# Interface mutations in a minibinder against a Maf family nucleotide pyrophosphatase

The surface that the binder covers on its target, a Maf family nucleotide pyrophosphatase from Bacteroidota, comprises a glutamine-rich helix, a neighbouring strand, and a region of helix and loops bearing several charged side chains. The binder is a helical protein of 86 residues.

Target sequence: MQTPLVLASRSPRRQQLLQTLGIPFSIQVQDTPEDYPEGMLAAEVPPYLAQKKAQAMLPILTQGQWLITADTDVILDGTVLGKPNDLGEAAALLRQMSGRTHDVVTGVCVANLEGAFHTFSDTTKVRFRALSEEMIAYYLQHFRPLDKAGAYGVQEWIGMVAIEGIEGCFYNVMGLPVQRLFMLLQTLLPPEVLYAGRF

Starting binder sequence: MYEEVKEAFYEVLGEYEEDINEELRMLGWPSIEGILDILKLFEDPENMVELAIDYAEEFARESPPFREAYEELEERLEELLEEVRQ

The two are predicted to dock like this:
Amino acid sequence: MQTPLVLASRSPRRQQLLQTLGIPFSIQVQDTPEDYPEGMLAAEVPPYLAQKKAQAMLPILTQGQWLITADTDVILDGTVLGKPNDLGEAAALLRQMSGRTHDVVTGVCVANLEGAFHTFSDTTKVRFRALSEEMIAYYLQHFRPLDKAGAYGVQEWIGMVAIEGIEGCFYNVMGLPVQRLFMLLQTLLPPEVLYAGRF
Amino acid sequence: MYEEVKEAFYEVLGEYEEDINEELRMLGWPSIEGILDILKLFEDPENMVELAIDYAEEFARESPPFREAYEELEERLEELLEEVRQ
Repeated sequence: MQTPLVLASRSPRRQQLLQTLGIPFSIQVQDTPEDYPEGMLAAEVPPYLAQKKAQAMLPILTQGQWLITADTDVILDGTVLGKPNDLGEAAALLRQMSGRTHDVVTGVCVANLEGAFHTFSDTTKVRFRALSEEMIAYYLQHFRPLDKAGAYGVQEWIGMVAIEGIEGCFYNVMGLPVQRLFMLLQTLLPPEVLYAGRF
Repeated sequence: MYEEVKEAFYEVLGEYEEDINEELRMLGWPSIEGILDILKLFEDPENMVELAIDYAEEFARESPPFREAYEELEERLEELLEEVRQ
């Protein structure tokens, strides 16, 4: 049976987060190019890439479905902190964020076959305490965050012991700003779909 | 295909299920059952199996005590991927 929503993400965290909304959805993924124009502001890249993915994947939809795509970056001083290639790079990224506030920006696009593209971004500020070398080594030894932008997961040990404050959506830091997404879906879906109770 | 993936998870990991679920919880992951619930949401069996392989690879990297079990699971899932591609 056809679902009203299709999530185009390989991220298990995004899949789990969307599931908590109780709206029926299915998952379909496709590799898409992640290049973007040279000189684009760091904060503009996530919504650009989310929309680019939605455009590429639009053909997978059937009429009546909404496609959801997302892209998340960790940004410090206007610079994107990507995924580390090894534990040495992970340590360097953590040292850069130590004692400072960084932005987590997620772009989301919700699109349909009629050519509607609802693109937004959500920014959450995350303040780290100073990280000792002992803390960094411990975190890297036990969690190995090589698959994560910024070399950390907010839900992991480091989020509990090192984050002094968050301004904005906590779930955005996990990879999907579900509060903002739900508000958008309220404008697009009838109440019986929005409140289907499919947890 | 989902049933075959589910069978592979439990046949390989089942004897360790309690310990694996505790470790997954500590790492912020769903339980084995929760992971399978997510995989069930895939419309394309090839995509589902590909993601399951990605999970097994990541778990093998993150879990020294269960690395061999996750590597066995990965091998089983790769066989299923070849089947779905034919």

All structures and effects described here are computed predictions, with no laboratory measurement behind them. Each variant is made from, and compared with, the baseline, meaning the best design so far. Residues belong to the binder unless assigned to the target.

## Alanine in place of Glu43

Glu43 lies in a loop, and its contacts are unknown because the starting design cannot be placed reliably on the target. The binder with alanine here is predicted to underperform the baseline. Its placement is also uncertain, so contacts offer no explanation, and the mutation is dropped.

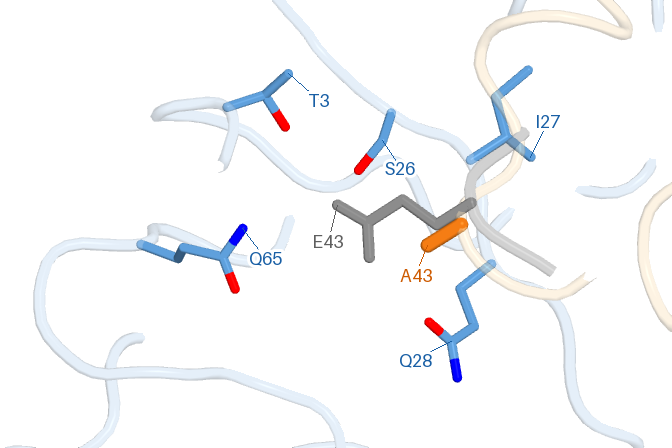
Alanine (orange) in place of Glu43 (gray), with target residues in blue, including Ser26, Ile27 and Gln28. Dashes in these pictures mark polar contacts in a single prediction; the description keeps to bonds found in a majority of the models.

## Lysine in place of Asn47 and valine in place of Tyr55

Both positions lie in helix 4, with no dependable contacts in the starting design. It seems that this pair, when placed in the baseline, is unfavorable to predicted binding. No reliable complex emerges, the two effects cannot be separated, and neither mutation is kept.

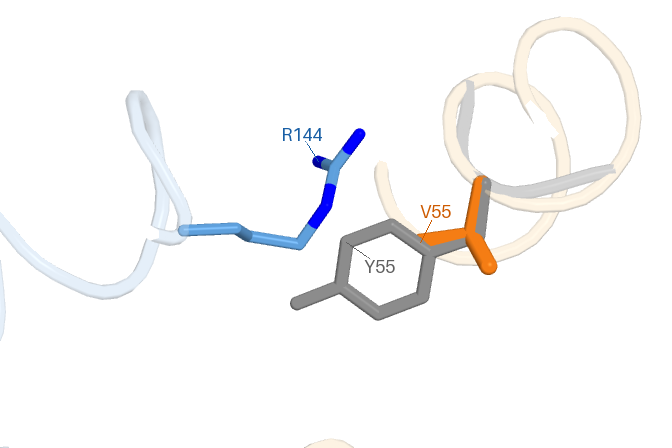
Valine in place of Tyr55 near target Arg144, with the old binder overlaid on the new pose.

## Aspartate in place of Glu33 and asparagine in place of Leu41

These helix 3 residues likewise have no established partners. What this variant does to modelled binding, relative to the baseline, is improve it greatly, and both mutations are carried forward.

The binder now adopts a defined position. Asn41 hydrogen-bonds to target Gln19, rests against target Phe25 and Ile27, and pairs its backbone with that of Ile27. Asp33 makes no consistent contact. Asn41, which links the target's helix and strand, is the likelier contributor, although this variant does not isolate it.

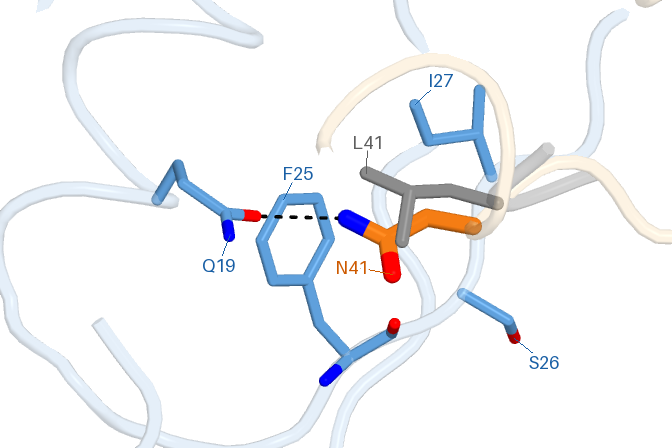
Asparagine in place of Leu41, with target Gln19, Phe25, Ser26 and Ile27.

## Alanine in place of Phe42

Phe42, in the loop after helix 3, lies against target Gln15 and Ile27. The predicted binding verdict for alanine is an improvement, and the variant becomes the baseline.

Ala42 only grazes target Ile27, but Asn47 now hydrogen-bonds to that residue's backbone and Leu51 settles against it, leaving target Arg10. Tyr55 gains contact with target Gln15. Removing the bulky ring probably lets helix 4 sit more snugly.

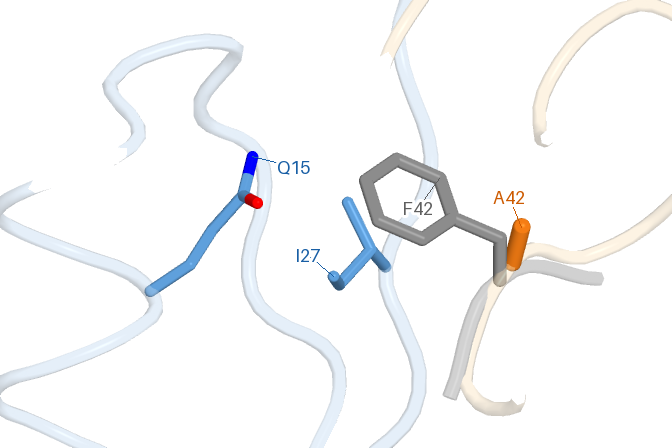
Alanine in place of Phe42, with target Gln15 and Ile27.

## Valine in place of Arg61

Arg61, in helix 4, forms a salt bridge with target Asp147 but also approaches the like charge of target Lys148. The binder with valine here roughly matches the baseline in predicted binding and is not retained.

Val61 merely brushes target His142, Phe143, Arg144, Asp147 and Glu156, while an unfavorable approach of Glu58 to target Glu156 disappears. Lost attraction and relieved repulsion may cancel.

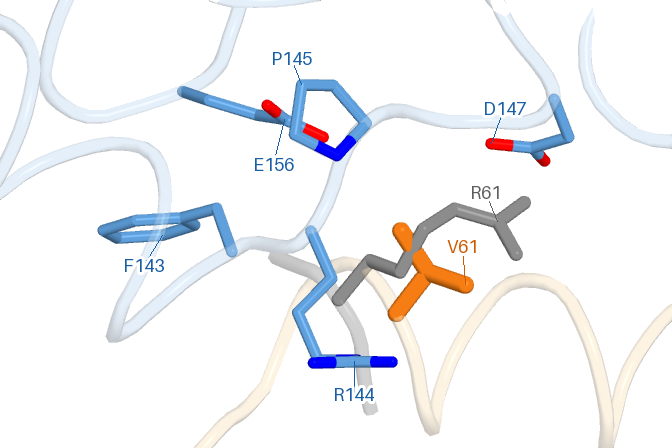
Valine in place of Arg61, with target Phe143, Arg144, Asp147 and Glu156.

## Serine in place of Arg67

Arg67, in helix 5, hydrogen-bonds to the backbone of target His142. Serine at this position seems largely inconsequential for computed binding, so arginine stays.

Ser67 has no lasting partner, but Ile38 gains contact with target Gln15 and Glu62 forms a salt bridge with target Lys148. Either the original bond contributes little or these adjustments compensate.

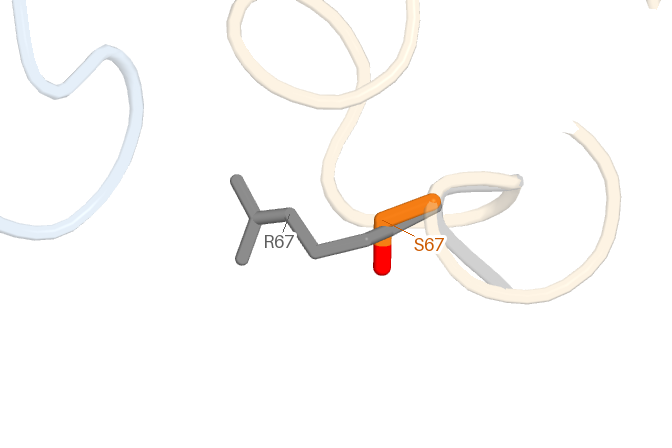
Serine in place of Arg67, with the old binder overlaid on the new pose and no target residue near enough to draw.

## Methionine in place of Glu43

In the current baseline, Glu43 hydrogen-bonds to target Ser26 and touches target Gln28. The methionine variant does essentially nothing to predicted binding and is set aside.

Met43 lies along target Ser26, Ile27 and Gln28, pairing backbones with Ile27, and Asp44 gains a hydrogen bond to target Gln28. These contacts appear to be an even trade for those of glutamate.

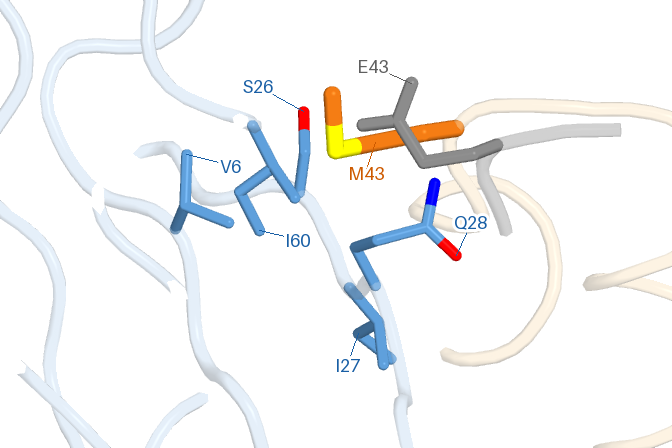
Methionine in place of Glu43, with target residues including Ser26, Ile27 and Gln28.

## Tyrosine in place of Glu43 and valine in place of Tyr55

Glu43 meets target Ser26 and Gln28, while Tyr55 covers target Pro12 and Gln15 and hydrogen-bonds to the latter. The verdict for this pair is that modelled binding holds about steady, and the baseline is unchanged.

Tyr43 pairs backbones with target Ile27 and touches target Gln28, whereas Val55 reaches only target Pro12. A gain at one position could mask a loss at the other, or both could be neutral.

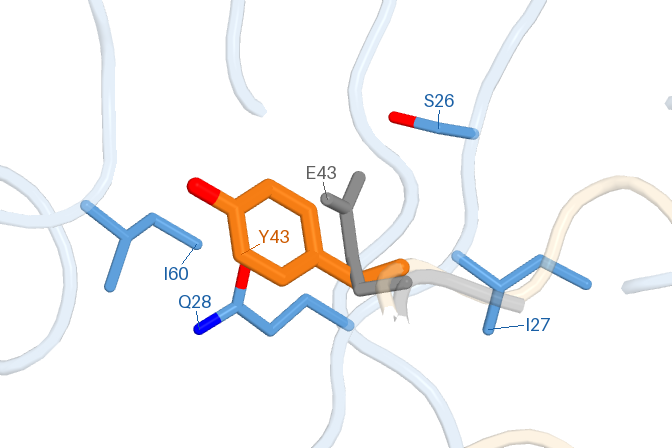
Tyrosine in place of Glu43, with target Ser26, Ile27, Gln28 and Ile60.

## Serine in place of Asn41

Asn41 hydrogen-bonds to target Gln19 and Arg198 while sitting against the target strand. The binder with serine here is expected to bind less well than the baseline, so asparagine remains.

Ser41 keeps the backbone pairing with target Ile27 and bonds to the backbone of target Phe25, but the bonds to target Gln19 and Arg198 vanish. Asn47 also loses its bond to the strand. Serine is probably too short to engage strand and helix together.

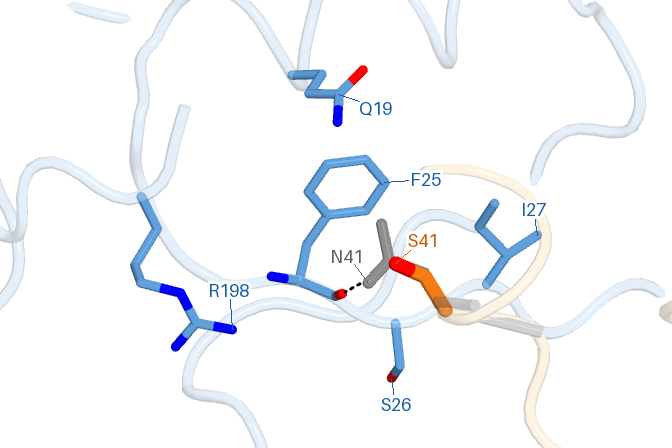
Serine in place of Asn41, with target Gln19, Phe25, Ser26, Ile27 and Arg198.

## Phenylalanine in place of Tyr55

Tyr55 rests on target Pro12 and Gln15, with a hydrogen bond to Gln15. It seems that phenylalanine, when placed in the baseline, is favorable to predicted binding, and it is carried forward.

Phe55 keeps both packing contacts without the hydrogen bond. Ile38 gains contact with target Gln15, and Glu58 no longer crowds the like charge of target Glu156. The ring appears to be the useful part, and the hydroxyl may cost more to accommodate than its bond repays.

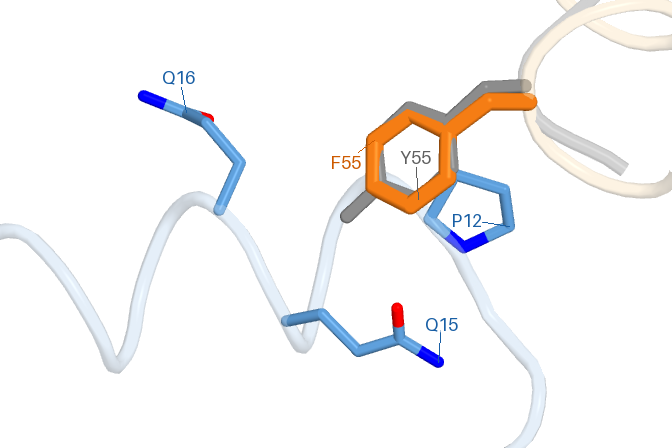
Phenylalanine in place of Tyr55, with target Pro12, Gln15 and Gln16.

## Isoleucine in place of Phe55

The Phe55 ring spans target Pro12 and Gln15. What the isoleucine variant does to computed binding is reduce it, and phenylalanine stays.

Like valine before it, Ile55 touches only target Pro12. Hydrophobicity alone seems insufficient to equal phenylalanine, whose flat ring also reaches target Gln15.

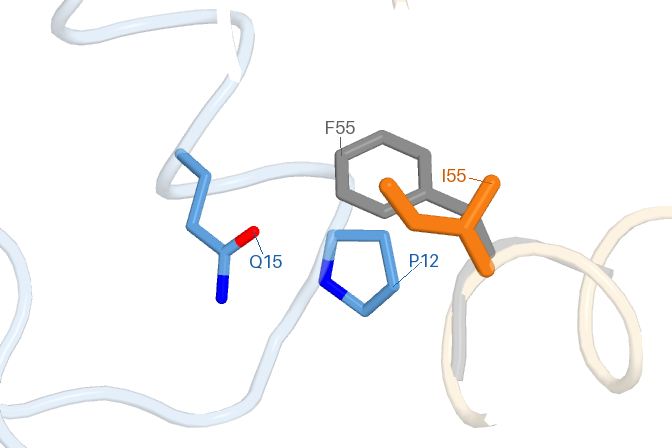
Isoleucine in place of Phe55, with target Pro12 and Gln15.

## Phenylalanine in place of Glu43 and arginine in place of Glu62

Glu43 now pairs backbones with target Ile27 and touches target Gln28. Glu62, in helix 4, forms a salt bridge with target Arg13 while lying against the like-charged target Glu156. The predicted verdict for the two mutations is sharply worsened binding, and both are discarded.

Phe43 preserves the strand contacts. Arg62 abandons target Arg13 for salt bridges with target Asp147 and Glu156 and hydrogen bonds to the backbones of target Phe143 and Arg144. Meanwhile, Phe55 loses target Gln15 and Glu58 loses its salt bridge with target Lys148. The charge reversal may pull helix 4 out of position, although its effect is not isolated.

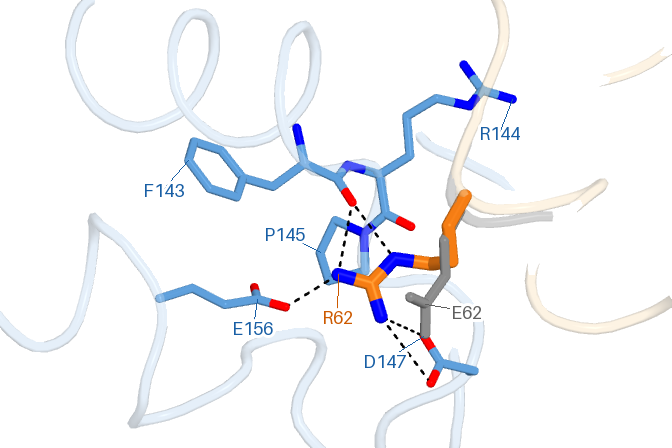
Arginine in place of Glu62 near target Phe143, Arg144, Asp147 and Glu156, with the old binder overlaid on the new pose.

## Glutamine in place of Ile38

Ile38, in helix 3, nestles among target Gln15, Gln16 and Gln19. The binder with glutamine here is predicted to fall far short of the baseline and is not kept.

Gln38 hydrogen-bonds to target Gln16 and still touches target Gln19, but neither it nor Phe55 contacts target Gln15. Glu43 also loses its backbone pairing. Although the target's glutamines are polar, their methylene groups and amide faces apparently suit a compact nonpolar partner.

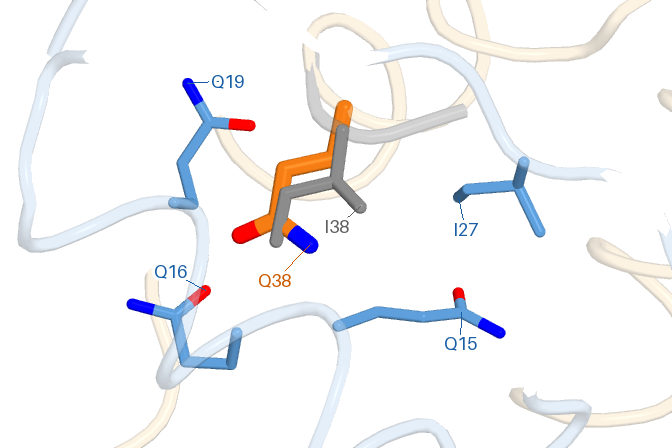
Glutamine in place of Ile38, with target Gln15, Gln16, Gln19 and Ile27.

## Phenylalanine in place of Trp29 and serine in place of Glu43

The loop residue Trp29 covers target Pro12, Arg13 and Gln16, and Glu43 adjoins target Ile27 and Gln28. Placed in the baseline, this pair seems strongly unfavorable to modelled binding, and it is dropped.

Phe29 retains target Pro12 and Arg13 but misses Gln16, while Ile38 and Phe55 both lose target Gln15. Ser43 keeps the backbone pairing and adds hydrogen bonds to the strand. The smaller ring is therefore the more plausible cause, but neither mutation is tested alone.

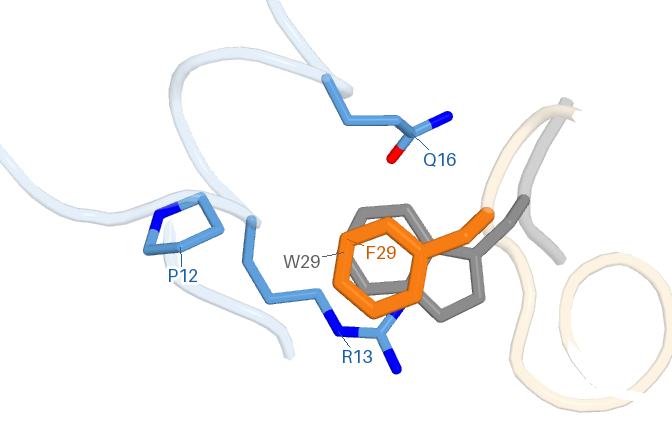
Phenylalanine in place of Trp29, with target Pro12, Arg13 and Gln16.

## Tryptophan in place of Ile38

Ile38 contacts target Gln15, Gln16 and Gln19, about one helical turn from Asn41. What the tryptophan variant does to predicted binding is reduce it severely, so isoleucine is retained.

Trp38 hydrogen-bonds to target Gln15 and spreads over target Gln19, Phe25 and Ile27. Asn41 loses its bonds to target Gln19 and Ile27 and its contact with target Phe25. The large ring probably displaces Asn41 from its site.

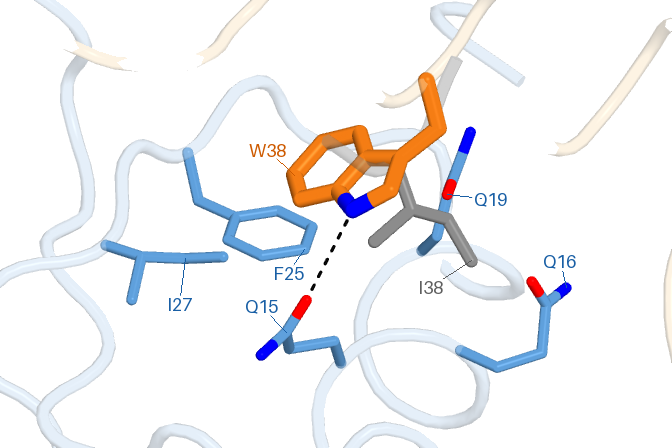
Tryptophan in place of Ile38, with target Gln15, Gln16, Gln19, Phe25 and Ile27.

## Methionine in place of Leu27

Binder Leu27, in helix 2, hydrogen-bonds through its backbone to target Arg13. The computed verdict for methionine is worsened binding, and leucine stays.

Met27 keeps that bond and reaches target Phe143, but Pro64 loses contact with the same ring and Arg67 loses its bond to target His142. Since Arg67 was replaceable earlier, competition with Pro64 may be the better explanation.

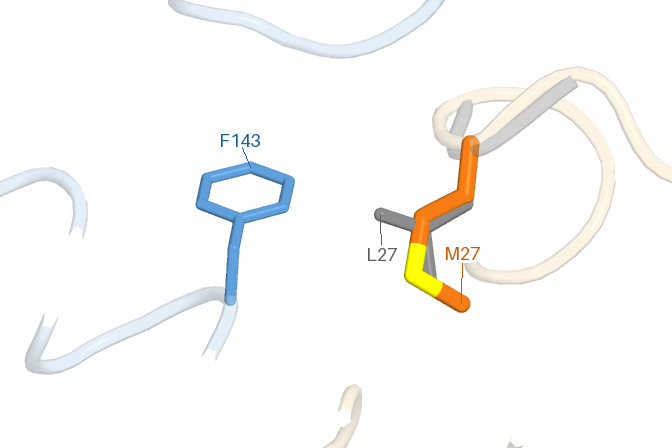
Methionine in place of Leu27 near target Phe143, with the old binder overlaid on the new pose.

## The resulting design and the target's preferences

The best design carries aspartate in place of Glu33, asparagine in place of Leu41, alanine in place of Phe42 and phenylalanine in place of Tyr55. It has a confidently modelled interface and is predicted to bind far better than the starting design.

Final binder sequence: MYEEVKEAFYEVLGEYEEDINEELRMLGWPSIDGILDILKNAEDPENMVELAIDFAEEFARESPPFREAYEELEERLEELLEEVRQ

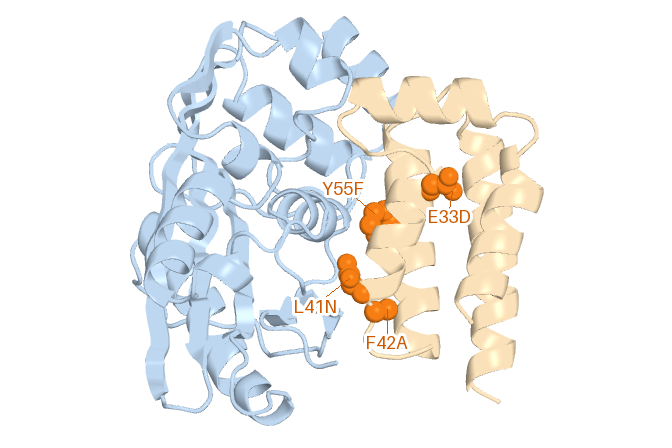
The whole final complex, with the target in pale blue, the binder in pale orange and side chains that differ from the start as orange spheres.

Against the target's glutamine-rich helix, the predictions favor closely fitted nonpolar side chains: isoleucine at binder position 38, phenylalanine at 55 and, less certainly, tryptophan at 29. Beside the target strand, they favor asparagine at 41 to reach target Gln19, a small residue at 42, and backbone pairing from 41 and 43 to target Ile27. The side chain at 43 appears more adaptable once the binder is seated.

Helix 4 supplies salt bridges from Asp54, Glu58, Arg61 and Glu62 to target Arg10, Lys148, Asp147 and Arg13, respectively. An acid at 62 is probably worth preserving, whereas Arg61 and the helix 5 residue Arg67 can each be replaced with little predicted effect. The predictions disfavor a polar or oversized residue at 38, a shortened one at 41, a branched aliphatic one in place of Phe55, and methionine at 27. More broadly, they disfavor new contacts that come at the expense of the fit around target Gln15, Gln19 and Ile27.